# Mutating a minibinder against bacterial thioredoxin

Target, bacterial thioredoxin: MAQDITDASFQAEVIESSEPVLVDFWAPWCGPCRAVSPVLEEIASEHQLRVVKVNVDENQQTAAQYGVLSLPTMILFKDGVEAAKVIGAYPKKKLVAQLALGG

Starting minibinder: DMEDVAYRIFKDLVDYIRDNNIKFKDGNVVPVDFKIDDDETVHTTIYKRDGYILFDQTVIDGDDIAEVVYFWRQ

Here is the predicted structure of the unmutated complex.
């Protein structure tokens, strides 16, 4: 189950993380966000990847900082920088490819 | 690309709504379909919720499908 991250914790938990972090930007009103969440958990488990969630309704500073205009938006961070970005809910295989997690 | 198509439609709809001073009320739901070519269609539902105008878009391109929700504060 993915950890909830806030405006206050994003720097420490994502940017300063020594491990890659997949950030799932979502909102309660976003149907495809709820549908993709379990798929992201499967991907994270299979690729030994940490996944965290940011509710854009409650964390508007982080959403604005990364220009999140649509949901779901998934950003993979490595060493505090964006390594990959996926906008929209797609089938699992396409998400894995777009996040560059092939190997 | 599916994301680009969805984004361009979103921007065009925002411009149209703004240019024509269209106002939405909670509970109004406006479906709009776009046929891009023989194999690509975008189904858009526009509605207002919690102060946002939401653009729930499903892009179908042959066998591919994606869904994305844009949000805009009018």
């Amino acid at each position: 189950m993915a950890q909830d991250i806030t405006d206050a914790s994003f720097q420490a938990e994502v940017i300063e993380s020594s491990e890659p972090v997949l950030v799932d930007f979502w909102a309660p009103w976003c149907g495809p966000c709820r549908a993709v969440s379990p798929v992201l958990e499967e991907i994270a488990s299979e690729h030994q990847l940490r996944v965290v969630k940011v509710n854009v309704d409650e964390n508007q500073q982080t959403a604005a900082q990364y220009g999140v205009l649509s949901l779901p938006t998934m950003i993979l961070f490595k060493d505090g920088v964006e390594a990959a970005k996926v906008i929209g809910a797609y089938p699992k295989k396409k998400l894995v490819a777009q996040l560059a997690l092939g190997g | 690309d599916m994301e680009d198509v969805a984004y361009r439609i979103f921007k065009d709809l925002v411009d149209y709504i703004r240019d024509n001073n269209i106002k939405f009320k909670d509970g109004n739901v406006v479906p709009v379909d776009f046929k891009i070519d023989d194999d690509e269609t975008v189904h858009t539902t526009i509605y207002k919720r919690d102060g946002y105008i939401l653009f729930d878009q499903t892009v179908i391109d042959g066998d591919d499908i994606a869904e994305v929700v844009y949000f805009w504060r009018q």

All structures and binding outcomes here are computational predictions, and none has been measured.

## R49→L, Y52→S and V69→D

With binder mutations R49→L, Y52→S and V69→D, predicted recognition of the target is far poorer. No reliable pose emerges. In the starting design, V69 on strand 4 rests against target W29 and P32, and its backbone hydrogen-bonds to target L71. Burying a charge there is probably costly, though the mutant also alters R49, beside target W29, and Y52, which grazes target D57 and Q60. The starting design remains the parent, the best design so far, on which each mutant is built until one beats it.

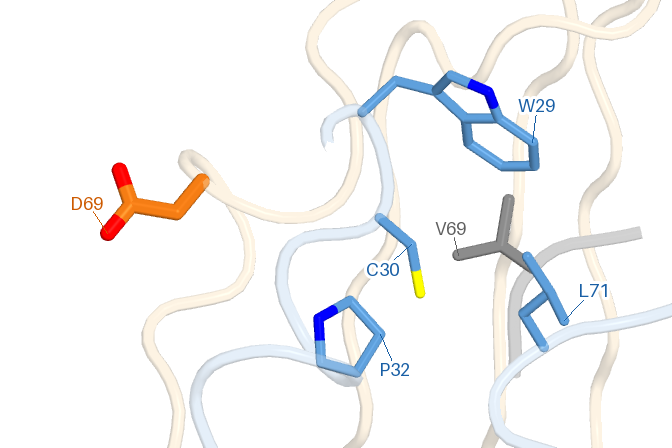
V69→D near target W29, C30, P32 and L71, with the mutant laid onto the parent's pose (old side chain gray, new one orange, target residues blue). In every panel, a dashed line is a polar contact in that particular model; a bond that most other predictions lack is treated as absent in the text.

## E3→Y and V69→Y

Together, E3→Y and V69→Y make predicted binding weaker. The binder adopts a different pose, with position 3 in helix 1 trading target I87 for Y90, P91 and K94. Binder Y69 keeps target P32 but loses W29 and the backbone hydrogen bond to L71. The ring may be too bulky to let the strand lie close.

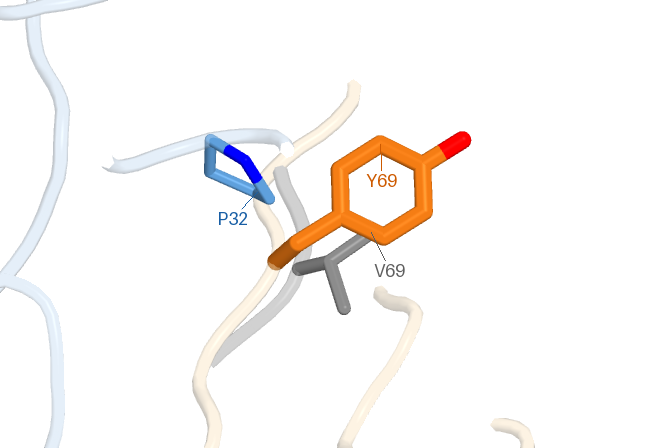
V69→Y beside target P32, with the parent laid onto the new pose.

## R49→Y, D64→M and F71→V

The predicted affinity of the R49→Y, D64→M, F71→V mutant is severely compromised. Binder F71 lies against target W29, L69, S70 and L71, with a backbone hydrogen bond to L69, whereas valine keeps only W29. Binder M64 touches target P91 and K94 but gives up the salt bridge to K94, and Y49 stays against target W29. Lost anchoring at either end of strand 4 could explain the drop.

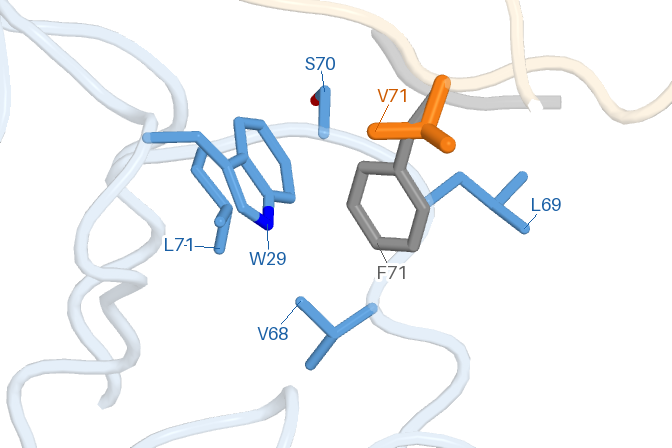
F71→V with target W29, V68, L69, S70 and L71.

## E3→S and E67→T

The pairing of E3→S and E67→T is predicted to be strongly favorable. Binder S3 only brushes target I87 and Y90, while T67 keeps the glutamate's contact with target P32 and its backbone hydrogen bond to A89. Binder Y70 also gains target L69. Threonine suits β-strands, and shedding negative charge near nonpolar surface may help, but neither mutation can be credited alone. This mutant becomes the parent.

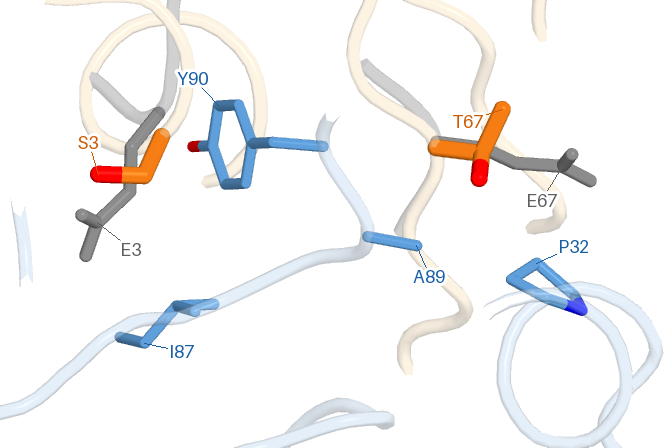
E67→T and E3→S with target P32, I87, A89 and Y90.

## S3→D, Y52→S and Y70→I

The S3→D, Y52→S, Y70→I mutant shows greatly reduced binding in the prediction. The model finds no dependable pose. In the parent, binder Y52 touches target W29, and Y70 covers target L69 and S70. The mutant removes both rings and returns an acid to position 3, so the cause cannot be singled out.

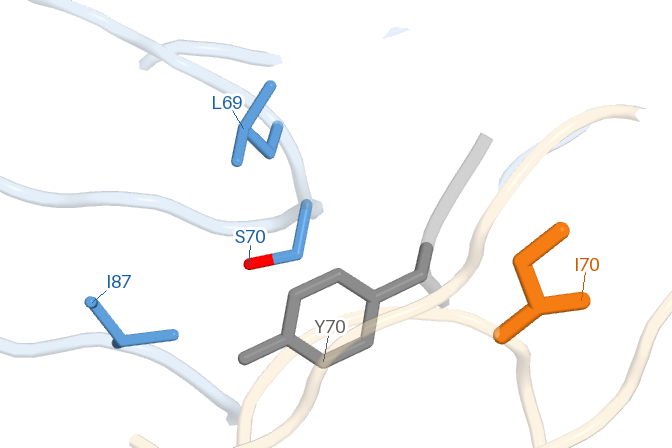
Y70→I near target L69, S70 and I87, with the mutant laid onto the parent's pose.

## L54→A, F71→M and R73→H

With L54→A, F71→M and R73→H, modelled recognition is much poorer. Binder M71 keeps the phenylalanine's contacts, but A54 on strand 3 no longer reaches target W29. Binder H73, in a loop, loses a glancing contact with target Q60, and Y70 slips off target L69. Removing the leucine's nonpolar support for the tryptophan is a plausible cause.

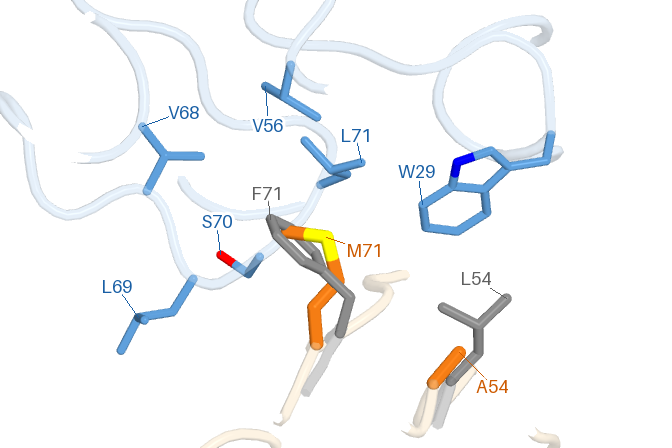
F71→M and L54→A with target W29, V68, L69, S70 and L71.

## S3→N and L54→I

Combining S3→N and L54→I makes predicted binding far weaker. No convincing pose remains to inspect. Isoleucine matches leucine in size but branches nearer the backbone, which might spoil the fit against target W29. Asparagine could also be awkward where the smaller serine skims target I87 and Y90.

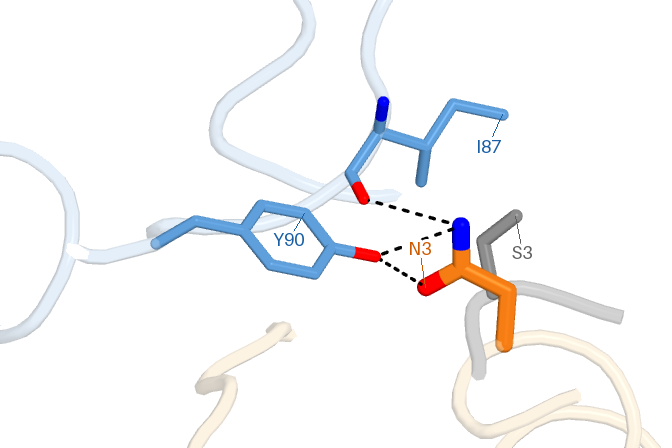
S3→N with target I87 and Y90.

## L54→F and Y70→W

Computed affinity for L54→F with Y70→W is heavily compromised. Binder F54 still meets target W29, and W70 adds target I87 to L69 and S70. The contacts do not explain the loss, and they show that touching more of the target need not mean fitting it better.

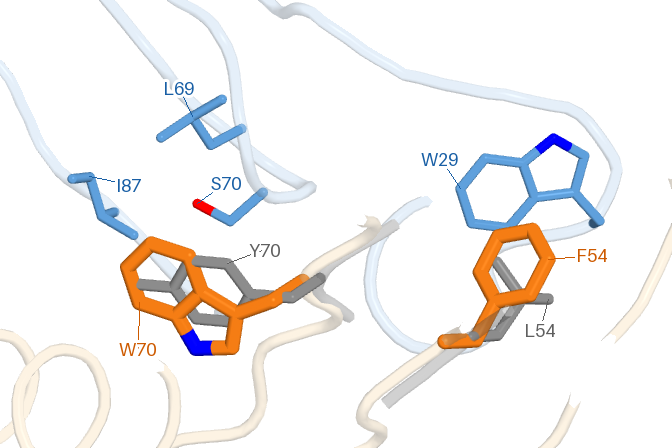
Y70→W and L54→F with target W29, L69, S70 and I87.

## F71→M

On its own, F71→M has essentially no effect on predicted binding. Methionine preserves the contacts with target W29, L69, S70 and L71 and the backbone hydrogen bond to L69, so a long, flexible nonpolar chain can apparently replace the ring. This points to L54→A or R73→H in the earlier triple mutant's loss. The parent keeps F71.

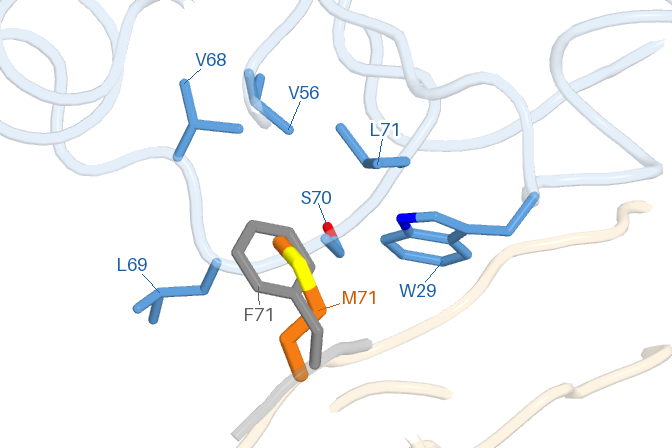
F71→M with target W29, V68, L69, S70 and L71.

## L54→F

The L54→F mutant shows reduced binding in the model. Both side chains touch target W29, so the difference probably lies in shape, with leucine fitting better than a rigid ring. The loss is smaller than when Y70→W accompanies it, suggesting that the tryptophan carries a cost of its own.

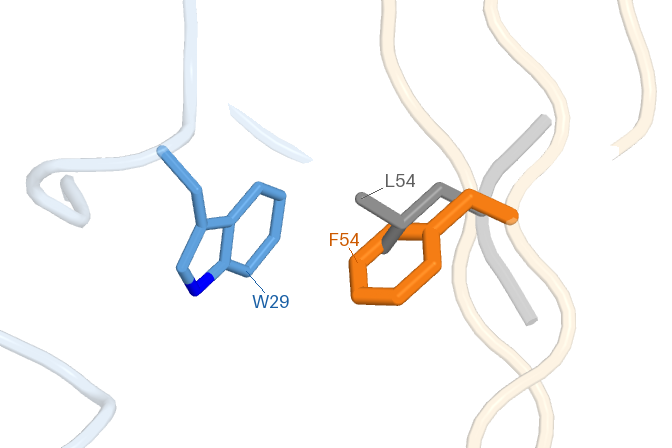
L54→F beside target W29.

## V69→Y and Y70→V

In the V69→Y, Y70→V mutant, predicted recognition is far poorer. The binder has no well-defined pose. Tyrosine at binder position 69 again accompanies a disrupted complex, consistent with limited room beside target W29 and P32. Removing the ring that covers target L69 and S70 may add to the damage.

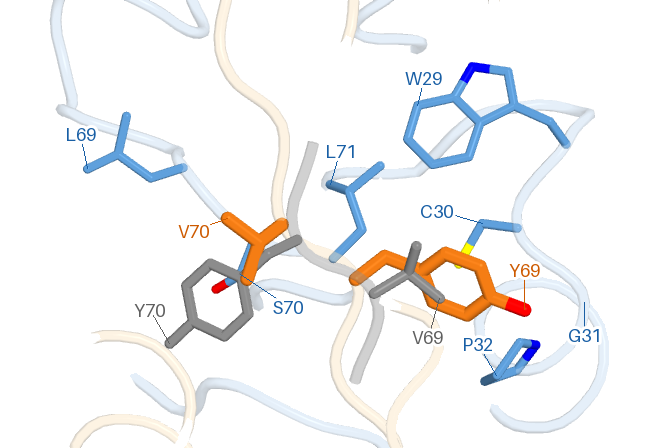
V69→Y and Y70→V with target W29, P32, L69, S70 and L71.

## I65→V, T67→R and V69→T

Together, I65→V, T67→R and V69→T make modelled binding much weaker. Binder position 65 still only skims target A89, Y90 and P91, and R67 retains threonine's contacts. Binder T69 keeps target W29 and the backbone bond to L71 but loses P32. Threonine replaces a valine methyl with a hydroxyl, which may suit this nonpolar spot poorly, though the long, charged arginine could contribute.

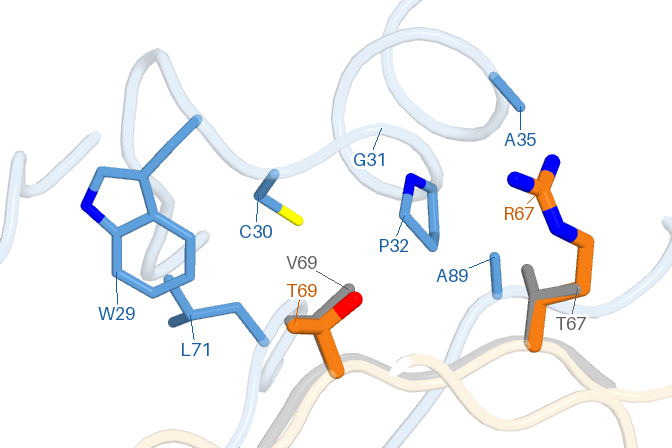
V69→T and T67→R with target W29, C30, P32, L71 and A89.

## A66→M

Predicted affinity for A66→M is improved. The alanine on strand 4 touches only target Y90, while methionine also reaches G88. Glycine has no side chain and leaves the neighboring backbone exposed, so a long, flexible residue can plausibly settle over it and bury more surface. M66 passes into the new parent.

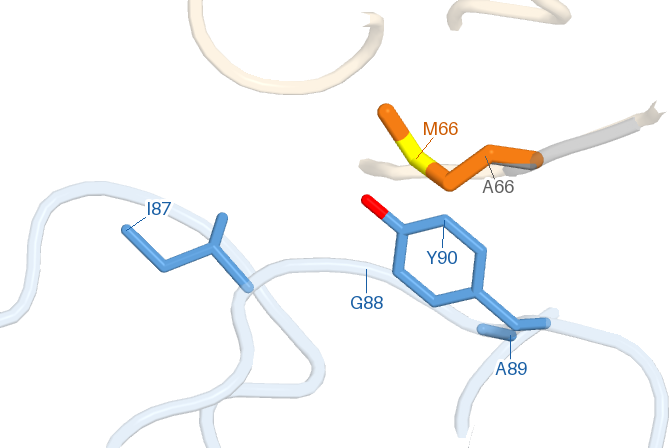
A66→M with target I87, G88, A89 and Y90.

## R49→H, V69→I and F71→M

The combination of R49→H, V69→I and F71→M is computed to be favorable. Binder I69 adds target C30 to W29 and P32 and keeps the backbone bond to L71. Binder H49 on strand 2 stays against target W29, M71 lacks a contact that F71 makes with target V68 in this parent, and D64 now nestles against target K94. F71→M alone is neutral in the earlier parent, so snugger filling by isoleucine is an attractive explanation, but histidine may contribute too. All three mutations carry forward.

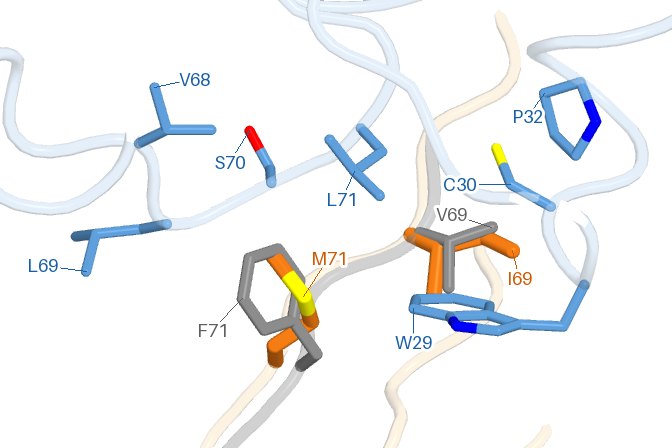
F71→M and V69→I with target W29, C30, P32, V68, L69, S70 and L71.

## P31→K and M66→H

The P31→K, M66→H mutant shows reduced predicted binding. Binder position 31, on strand 1, makes no lasting target contact with either residue. Binder H66 gains a hydrogen bond to target Y90 but leaves G88, and Y70 loses target L69. The new bond may not repay the lost packing, although replacing proline could also affect the binder's fold.

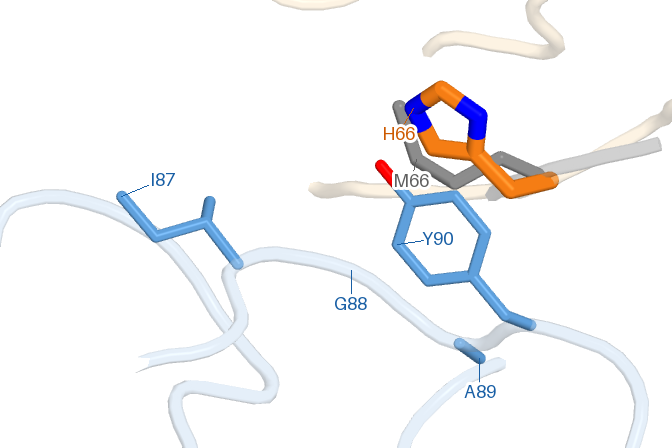
M66→H with target I87, G88, A89 and Y90.

## M2→F and M66→V

With M2→F and M66→V, computed recognition is poorer. Binder F2 in helix 1 touches target Y90 as methionine does, and V66 still meets target G88 and Y90. Unchanged partners leave the loss unexplained, though the shorter valine may cover them less fully.

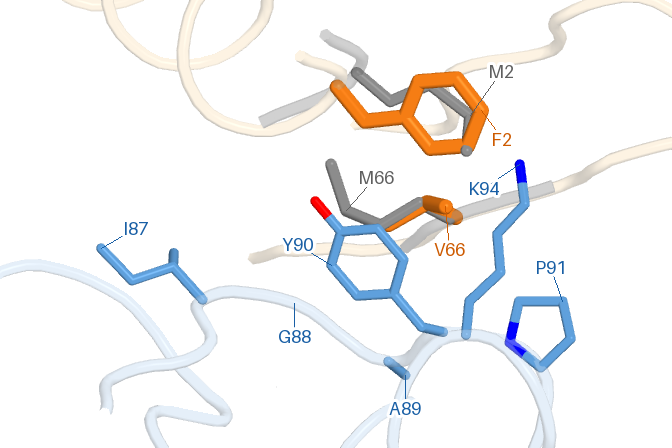
M66→V and M2→F with target I87, G88, Y90, P91 and K94.

## T67→E and I69→T

Together, T67→E and I69→T make predicted binding far weaker. Both backbone hydrogen bonds survive, but binder T69 loses target C30 and P32. Elsewhere, binder M2, D64 and Y70 lose their packing against target Y90, K94 and L69, respectively. The result agrees with earlier hints that position 69 prefers a nonpolar residue and position 67 a small, uncharged one.

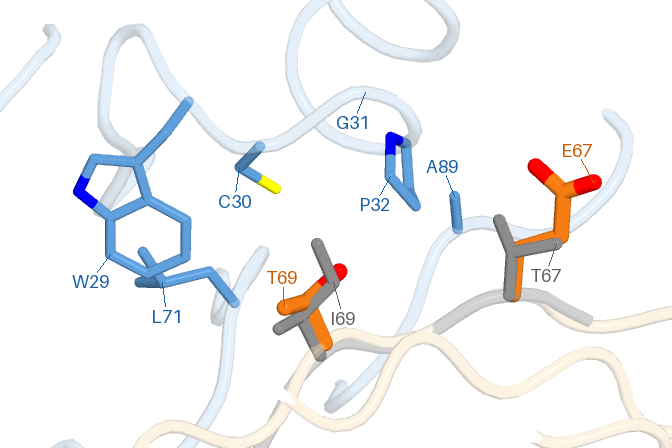
I69→T and T67→E with target W29, C30, P32, L71 and A89.

## H49→V, L54→M and M71→P

Modelled affinity for the H49→V, L54→M, M71→P mutant is compromised. Binder V49 falls away from target W29, while M54 stays against it. Binder P71 keeps only W29 and, having no amide hydrogen to donate, loses the backbone bond to target L69, a likely part of the cost. Binder S3 settles onto target I87, but D64 loses its packing against target K94.

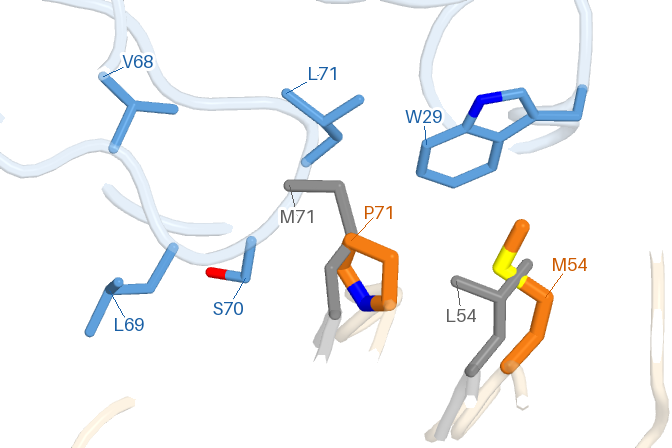
M71→P and L54→M with target W29, V68, L69, S70 and L71.

## M2→L, I69→V and Y70→P

The combination of M2→L, I69→V and Y70→P is predicted to be unfavorable. Binder L2 keeps target Y90, but V69 gives up target C30, and P70 only grazes target L69 and S70. Binder M71 loses target S70, and D64 no longer lies snugly against target K94. Smaller side chains and a proline within strand 4 probably loosen the fit.

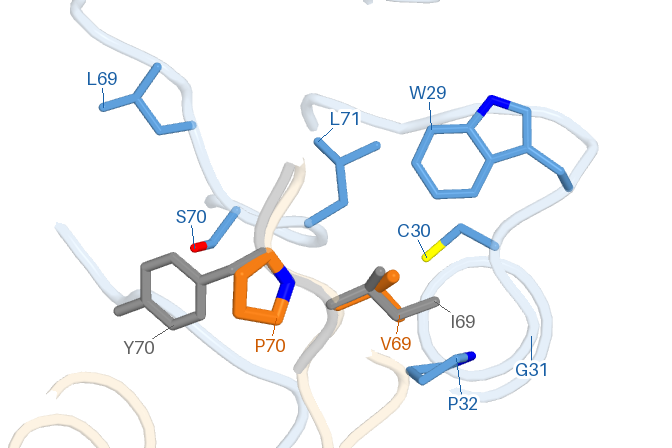
I69→V and Y70→P with target W29, C30, P32, L69, S70 and L71.

## What thioredoxin wants from a binder

The best design carries E3→S, R49→H, A66→M, E67→T, V69→I and F71→M. It is predicted to bind far better than the starting design, with a confidently modelled interface.

Final minibinder: DMSDVAYRIFKDLVDYIRDNNIKFKDGNVVPVDFKIDDDETVHTTIYKHDGYILFDQTVIDGDDIMTVIYMWRQ

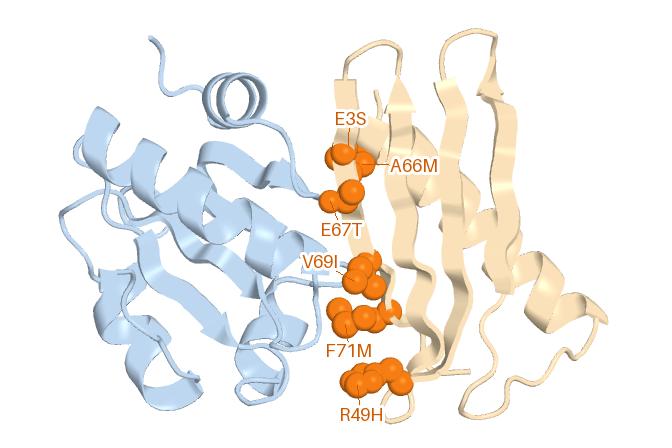
The whole final complex, with the target pale blue, the binder pale orange and side chains that differ from the start as orange spheres.

The predictions favor a binder strand that lies closely along the target's loops, with backbone hydrogen bonds from binder positions 67, 69 and 71 to target A89, L71 and L69, respectively. Along this strand they favor methionine at 66 over target G88 and Y90, threonine at 67 beside target P32, and a branched nonpolar residue at 69, with isoleucine reaching target W29, C30 and P32. Position 70 does best with tyrosine against target L69 and S70, and position 71 accepts phenylalanine or methionine.

Around the strand, the best design surrounds target W29 with L54 and H49, sets M2 against target Y90 and V68 against target G88, pairs D64 with target K94, and has a small serine at position 3.

The predictions disfavor charged, polar or aromatic residues at binder position 69, long charged residues at 67, proline at 70 or 71, valine at 71 and replacement of L54. Most of these preferences are inferred from combined mutations. Only the gain from A66→M, the cost of L54→F and the neutrality of F71→M rest on single changes.